The surface this binder covers on the DNA helicase Pif1-like 2B domain-containing protein, a eukaryotic target, is made of strands and their neighbouring loops. It mixes charged and polar side chains with leucines, prolines, valines and tryptophan.

Target sequence: MPRRSRMYWSADRARDGSARDQSTLTDHPPEYLHSINIPSLPPSELALKVGAPIMLIWNLRQEGGLCNGTRLIITGLYDWNITARIIAGDYKAAEYTIPRVPLETTEGQLSFTLRRVQFPIRLCFAMTINKS

Starting design, a helical minibinder of 85 residues: SERLIREFKQYLKNFDLPDNAKDMGVAALKESMKNRRLLSEKEFLKVAQKYGISKKEFKELLKDPEFFFMLSLIKSFFNQYQREQ

Here is the predicted structure of the unmutated complex.
């Protein structure tokens, strides 16, 4: 049986500006950064399975239907990317490759900028179920 | 296509990489499209050298996780190019 599940950790860093004010320097250990969970960013830890429903949280490709809010089913898990197909009935079983991308917090969300490189997705286990 | 290259460049603006590394990434995607296959590791290094990235500097870039993620983005855009063909 091929691998059907995989754990993916983000690569996080804090963007501290110049050291203009040394009194504002804070300790940004990796464990602390990984613990930050903000709705506009993907989780630091993604436990993914083939067949898992996911939702994009970023516009990857509008002409391909890969928009913020697009729902997909994972079809493959690889070292540096995943593959998935769109669930919506108007579009196709065609597979799309989803890469990790750098994502940053917006001004005012934190006292610093968190830069997280991760798949721009969330798991959708609590999504509305259409039964047949 | 020119649209895919434009979008790829747009995503690269968000990457903390030297300009010549970003330019090399664009060139590698263009070459892969022209050849209708992803460049091999050897070919990728050859492109990097054209953009002033020595073999030693290339090894240092491989330690930068954003460089690896740019490589992943190249693969993603190339796969999309193939689907559109």
């Amino acid at each position: 049986m091929p691998r059907r599940s995989r754990m993916y950790w983000s690569a996080d860093r804090a963007r501290d500006g110049s050291a203009r004010d040394q009194s504002t320097l804070t300790d940004h250990p990796p464990e602390y950064l990984h613990s930050i969970n903000i709705p506009s960013l993907p989780p630091s830890e993604l436990a993914l399975k083939v067949g898992a429903p996911i939702m994009l949280i970023w516009n990857l490709r509008q002409e391909g239907g890969l928009c913020n809010g697009t729902r997909l089913i994972i079809t493959g898990l690889y070292d540096w990317n995943i593959t998935a197909r769109i669930i919506a009935g108007d579009y196709k079983a065609a597979e799309y490759t989803i890469p990790r991308v750098p994502l940053e917090t917006t001004e005012g969300q934190l006292s610093f900028t968190l830069r997280r490189v991760q798949f721009p997705i969330r798991l959708c286990f609590a999504m509305t179920i259409n039964k047949s | 296509s020119e649209r895919l290259i434009r979008e790829f460049k747009q995503y690269l603006k968000n990457f903390d990489l030297p300009d010549n590394a970003k330019d090399m990434g664009v060139a590698a995607l263009k070459e892969s499209m022209k050849n209708r296959r992803l460049l091999s590791e050897k070919e990728f290094l050859k492109v990097a050298q054209k953009y002033g990235i020595s073999k030693k500097e290339f090894k240092e870039l491989l330690k930068d996780p954003e460089f690896f993620f740019m490589l992943s983005l190249i693969k993603s855009f190339f796969n999309q190019y193939q689907r559109e063909q």

All structures and outcomes here are computed predictions, untested by experiment. Each mutant carries one or more swaps in the binder and is compared with the template, the best design so far. The first template is the starting design, which has no reliable placement on the target.

## Mutant 1: D16V, E66F

D16V in a binder loop and E66F in helix 5 replace acids with hydrophobic side chains. Neither acid has contacts that can be trusted in this template. The mutant is predicted to bind worse. Its placement is also uncertain, so contacts cannot explain the loss.

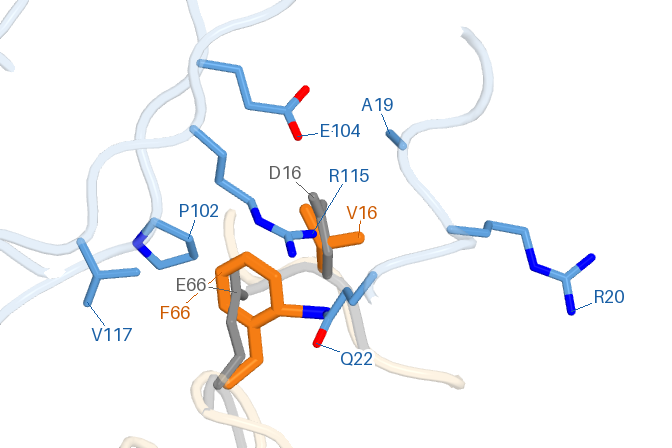
D16V and E66F near target P102, R115 and V117, with the old binder laid onto the new pose, old side chains in gray, new ones in orange and target residues in blue. Each close-up shows one of several predicted models, with close polar atoms joined by dashes; the text follows the consensus of the predictions, so the two can differ.

## Mutant 2: L4Y, K75Y

L4Y in helix 1 and K75Y in helix 5 put tyrosines at positions whose partners are likewise undefined. Predicted binding is essentially unchanged. The binder still finds no definite seat, and the starting design remains the template.

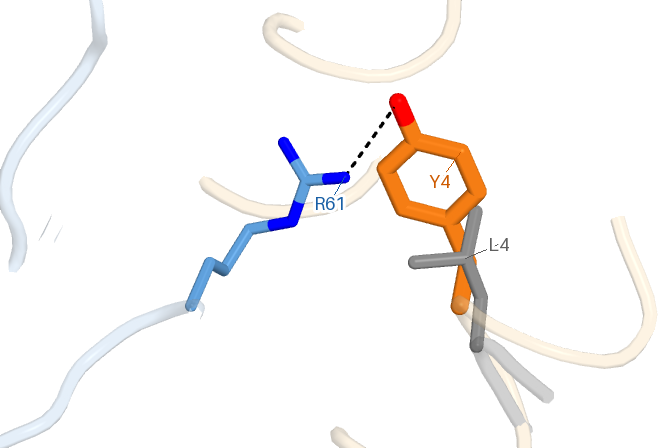
L4Y beside target R61.

## Mutant 3: Y11Q, L73M

Y11Q trades a ring for an amide in helix 1, and L73M gives helix 5 a more flexible hydrophobic side chain. Neither old residue has a known partner. Together the swaps are predicted to boost binding, and both enter the template.

An interface can now be read. Binder Q11 hydrogen-bonds to target W58 and the backbone of N59 and L60, and rests against L60. Binder M73 lies on target P99. Either swap could be what settles the binder.

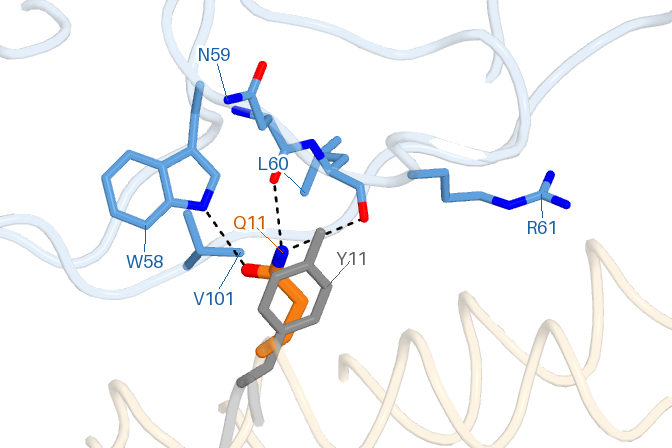
Y11Q with target W58, N59, L60 and R61.

## Mutant 4: E7Y, E84Q

E7Y replaces a helix 1 glutamate that lies against target R61, close to the like charge of target E63. E84Q neutralizes a helix 5 residue that only grazes R61. The modelled interaction gets weaker, and the placement becomes uncertain. An acid beside the arginine may be worth some repulsion from E63, though the swaps are not separated here.

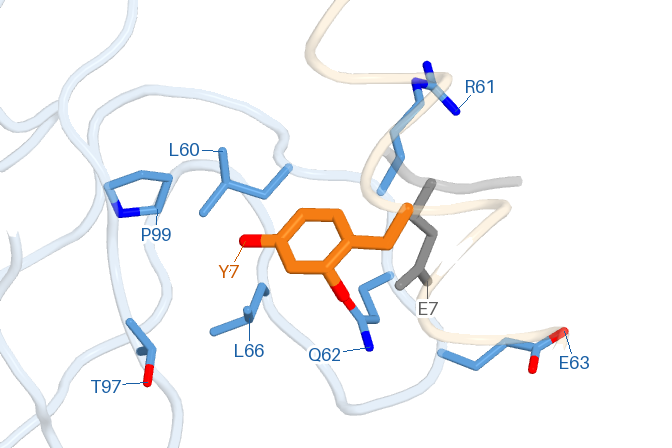
E7Y with target R61, Q62 and E63.

## Mutant 5: R6H, E66K, F69D

R6H in helix 1 replaces a salt-bridge partner of target E63. In helix 5, E66K reverses a charge paired with target R115, and F69D replaces a ring resting on target R100 and V117. The mutant is predicted to bind much worse, with no dependable pose. Disrupting the charge pairs and pointing lysine toward arginine are plausible causes, but no single swap can be blamed.

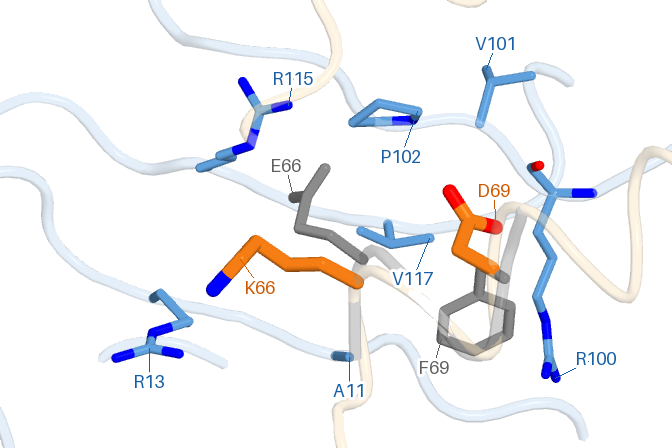
F69D and E66K, laid onto the template's pose, with target R13, R100, R115 and V117.

## Mutant 6: S76M, N79G

In helix 5, S76M replaces a serine that touches target P99 and hydrogen-bonds to the backbone of target T97. N79G removes a side chain lying against T97. The modelled interaction holds about level, and the template stays.

Binder M76 reaches target L60 as well as P99, while binder G79 has no lasting partner. Binder E66 gains contact with target P102, but helix 1 loses contacts with target L60, R61 and E63. The gains and losses may cancel.

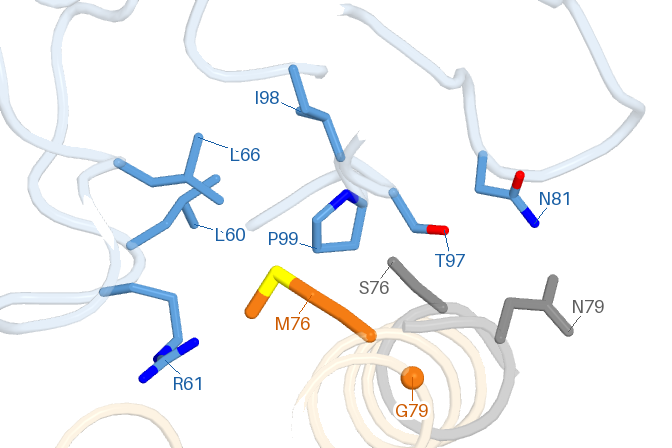
S76M and N79G with target L60, T97 and P99.

## Mutant 7: F68M, S76M, N79E

F68M replaces a helix 5 ring resting on target W80. It comes with S76M and N79E, at the positions facing target P99 and T97. This combination is predicted to boost binding greatly, and all three swaps are carried forward.

Binder M68 keeps the W80 contact, and M76 nestles against target L60, L66 and P99. Binder E79 hydrogen-bonds to the side chain and backbone of T97. Elsewhere, binder E7 gains a hydrogen bond to the backbone of target Q62, while binder R6 and Q11 lose their links to target E63 and W58, respectively. Methionine may fill a hydrophobic patch while glutamate takes over serine's hold on T97. That would fit the neutral result of mutant 6, although F68M could also contribute.

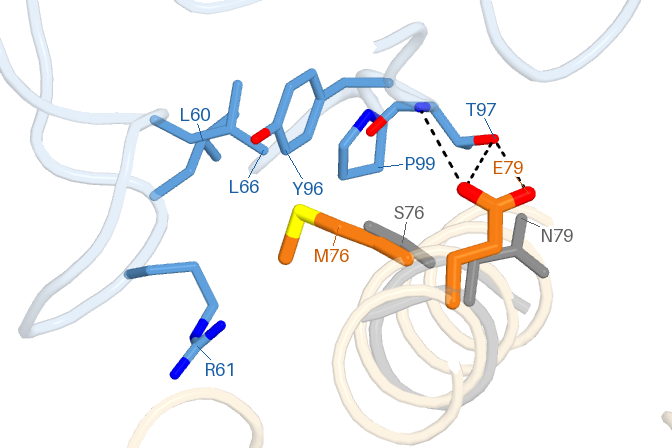
S76M and N79E with target L60, L66, T97 and P99, the old binder laid onto the new pose.

## Mutant 8: K75H

K75H changes a helix 5 lysine that lies along target T97. This swap alone is predicted to diminish binding sharply, and the binder can no longer be placed reliably. A long, flexible chain may fit where a short ring cannot, but the modest contact does not explain so large a loss.

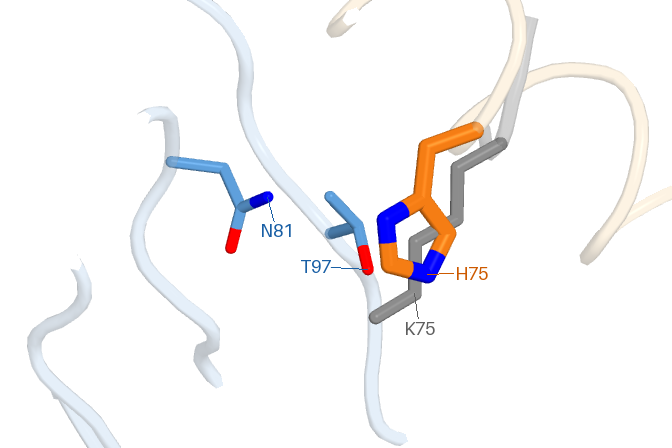
K75H with target N81 and T97.

## Mutant 9: E7K

E7K reverses the charge of a helix 1 glutamate that now forms a salt bridge with target R61 and a hydrogen bond to the backbone of target Q62. The modelled interaction gets much weaker, leaving no trustworthy pose. Lysine cannot accept that hydrogen bond and would repel the arginine, so this target loop probably favors an acid, as mutant 4 suggests.

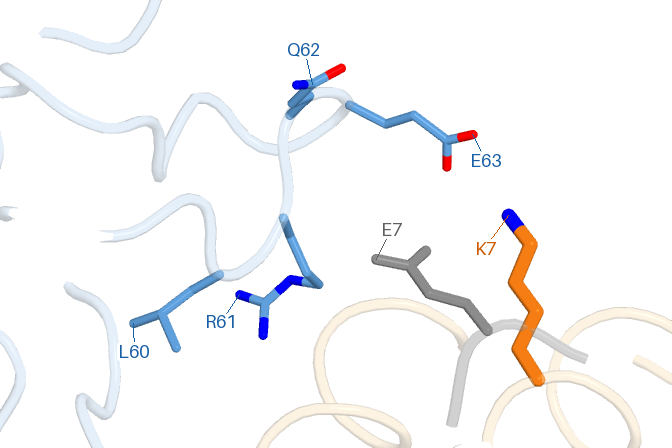
E7K with target L60, R61, Q62 and E63.

## Mutant 10: E66Y

E66Y replaces the helix 5 glutamate paired with target R115. The mutant is predicted to bind far worse. The tyrosine settles against target R13 and V117, but the salt bridge is gone. Packing appears to be a poor substitute for negative charge on these arginine-bearing strands.

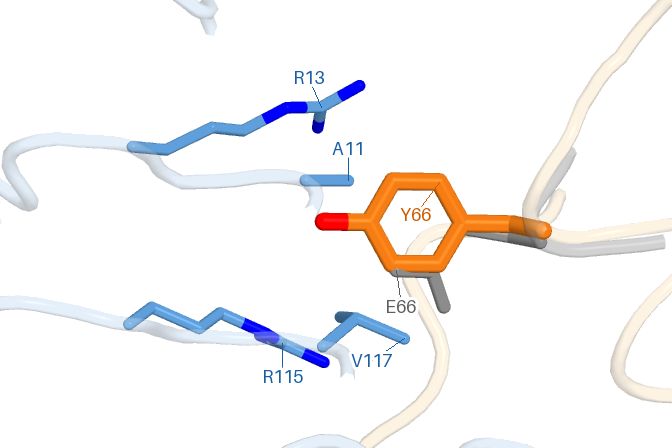
E66Y with target A11, R13, R115 and V117.

## Mutant 11: M73F

M73F puts a ring where a helix 5 methionine touches target P99. The swap is predicted to diminish binding. The phenylalanine keeps P99 and adds target V101, while binder P65 gains target W80. These contacts do not explain the loss, although a rigid ring might be harder to accommodate. More contact need not mean a better fit.

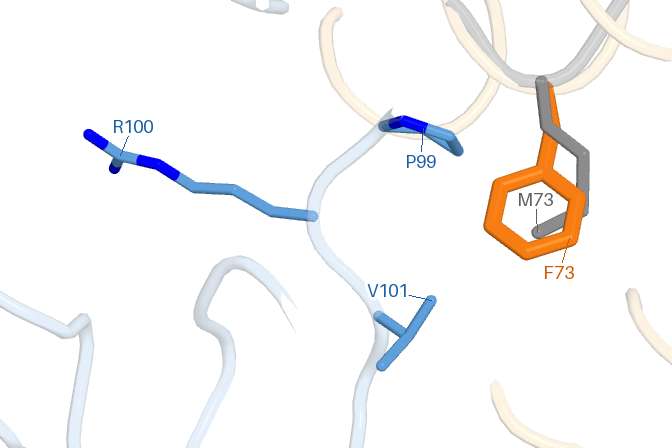
M73F with target P99, R100 and V101.

## Mutant 12: Q11N, D16L, E66K

Q11N shortens the helix 1 amide that hydrogen-bonds to the backbone of target L60. D16L removes a loop acid paired with target R13, and E66K reverses the charge facing target R115. The modelled interaction becomes far weaker, and the pose is unresolved. Losing the acids opposite the arginines is a likely cause, consistent with mutant 10, but each swap's share is unknown.

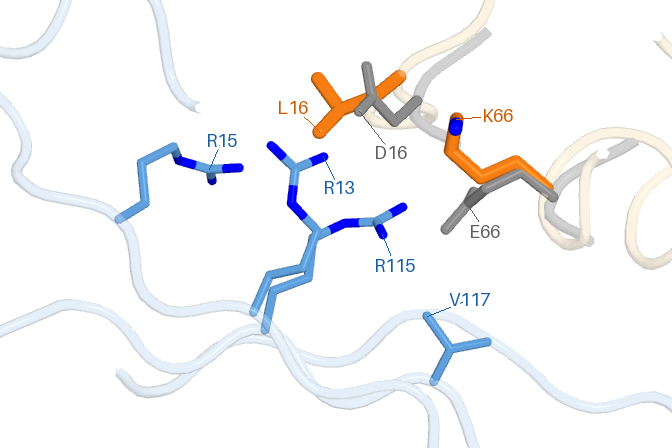
D16L and E66K, laid onto the template's pose, with target R13, R15, R115 and V117.

## Mutant 13: F77Y, E79F

In helix 5, F77Y adds a hydroxyl to a ring lying on target R61, and E79F replaces the glutamate hydrogen-bonded to target T97. The pair is predicted to diminish binding greatly.

Binder Y77 stays on R61, but F79 only brushes T97, and binder E7 loses its hold on target Q62. New hydrogen bonds link binder K75 to target N81 and binder R83 to the backbone of target E95. They apparently fail to compensate, and either swap may be responsible.

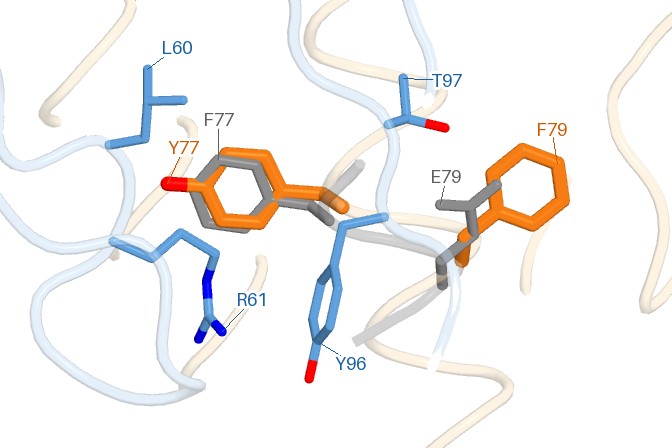
F77Y and E79F with target L60, R61, Y96 and T97.

## Mutant 14: E7Y, M76I, E79V

E7Y removes the acid engaging target R61 and Q62. M76I alters the side chain on target L60, L66 and P99, and E79V replaces the partner of target T97. The mutant is predicted to bind much worse, and its position is indeterminate. Tyrosine lacks the charge, isoleucine has less reach, and valine's side chain cannot hydrogen-bond, so any of them could contribute.

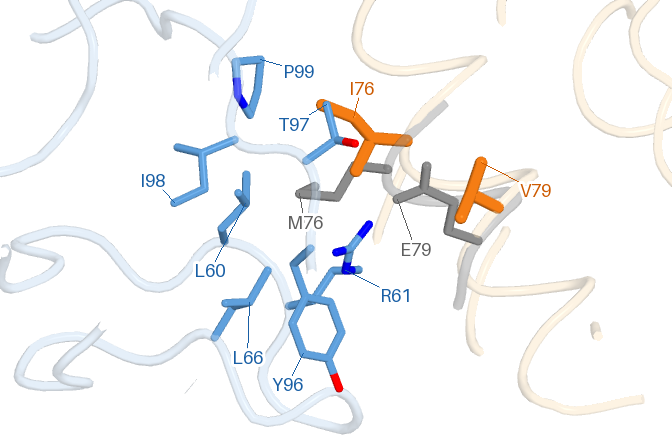
M76I and E79V with target L60, L66, T97 and P99.

## Mutant 15: F69S

F69S puts a small polar residue in place of a helix 5 ring that touches target W80, R100 and V117. The modelled interaction gets stronger, and this mutant becomes the template.

The serine hydrogen-bonds to the backbone of R100. Binder P65 now meets target V117, and binder E66 meets target P102. Removing bulk may let this end of the helix sit closer, with the hydroxyl satisfying a backbone group.

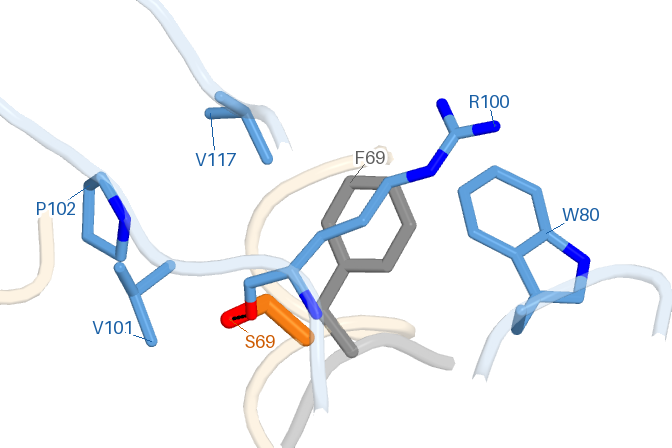
F69S with target W80, R100, P102 and V117.

## Mutant 16: F77W

F77W enlarges the helix 5 ring on target R61. Predicted binding is about the same, so the swap is not kept. Tryptophan still covers R61, and binder M73 and M76 pick up target P99 and T97, respectively. Binder E7, however, loses its contacts with target Q62 and approaches the negative target E63, which may offset the added packing.

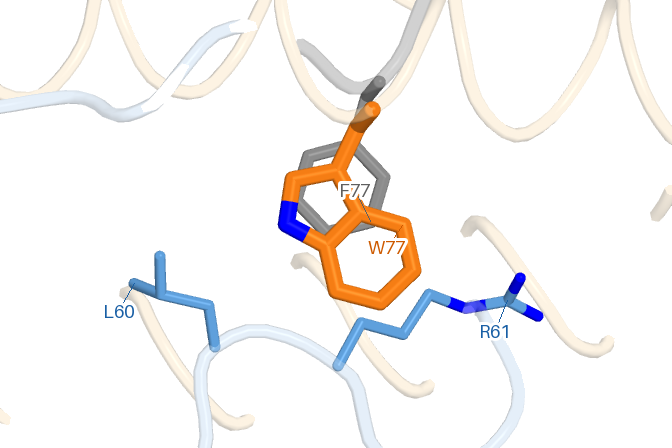
F77W with target L60 and R61.

## Mutant 17: Q11F

Q11F replaces the helix 1 glutamine bonded to the backbone of target L60. The modelled interaction shows little change, and glutamine stays. The ring leans on target W58 and L60, binder Q80 gains a hydrogen bond to target R61, and binder M76 loses target L66. Hydrophobic packing seems able to stand in for the polar contact here.

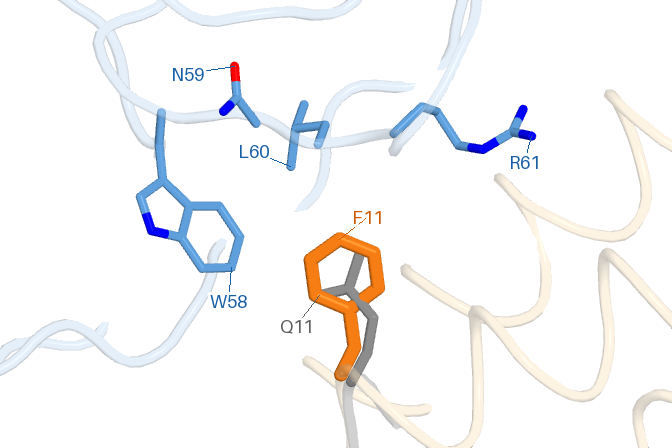
Q11F with target W58, N59, L60 and R61.

## The best design and the target's preferences

Mutant 15 is the best overall and is predicted to bind far better than the starting design. It carries Y11Q, F68M, F69S, L73M, S76M and N79E.

Final sequence: SERLIREFKQQLKNFDLPDNAKDMGVAALKESMKNRRLLSEKEFLKVAQKYGISKKEFKELLKDPEFMSMLSMIKMFFEQYQREQ

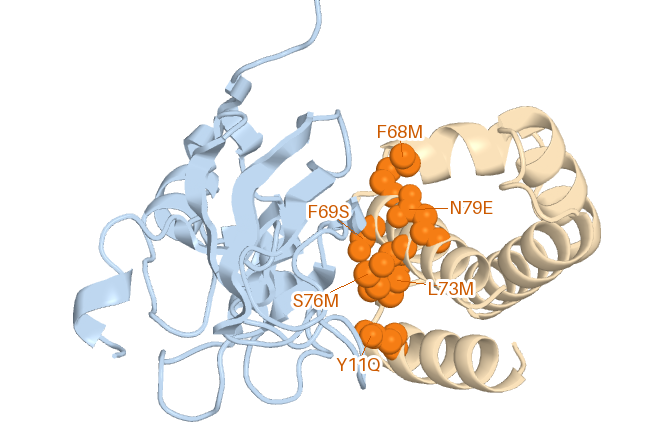
The whole final complex, with the target in pale blue, the binder in pale orange and side chains that differ from the start as orange spheres.

The predictions favor acids opposite the target's arginines: binder E7 at target R61, binder E66 at target R13 and R115, and binder D16 at R13. Single swaps support the two glutamates, whereas D16 changes only alongside other positions.

Along helix 5, they favor a small hydrogen-bonding serine at binder position 69, facing the backbone of target R100, and lysine at 75, against target T97. Methionine at 68 on target W80, methionine at 76 on target L60, L66 and P99, and glutamate at 79 on T97 are favored as a set. There is more freedom at binder position 11, which takes glutamine or phenylalanine, and at 77, which takes phenylalanine or tryptophan.

The predictions argue against removing or reversing the binder's charges at 7 and 66, and against phenylalanine at 73 or histidine at 75. Hydrophobic side chains at 79 also look best avoided, though that evidence comes only from combined swaps.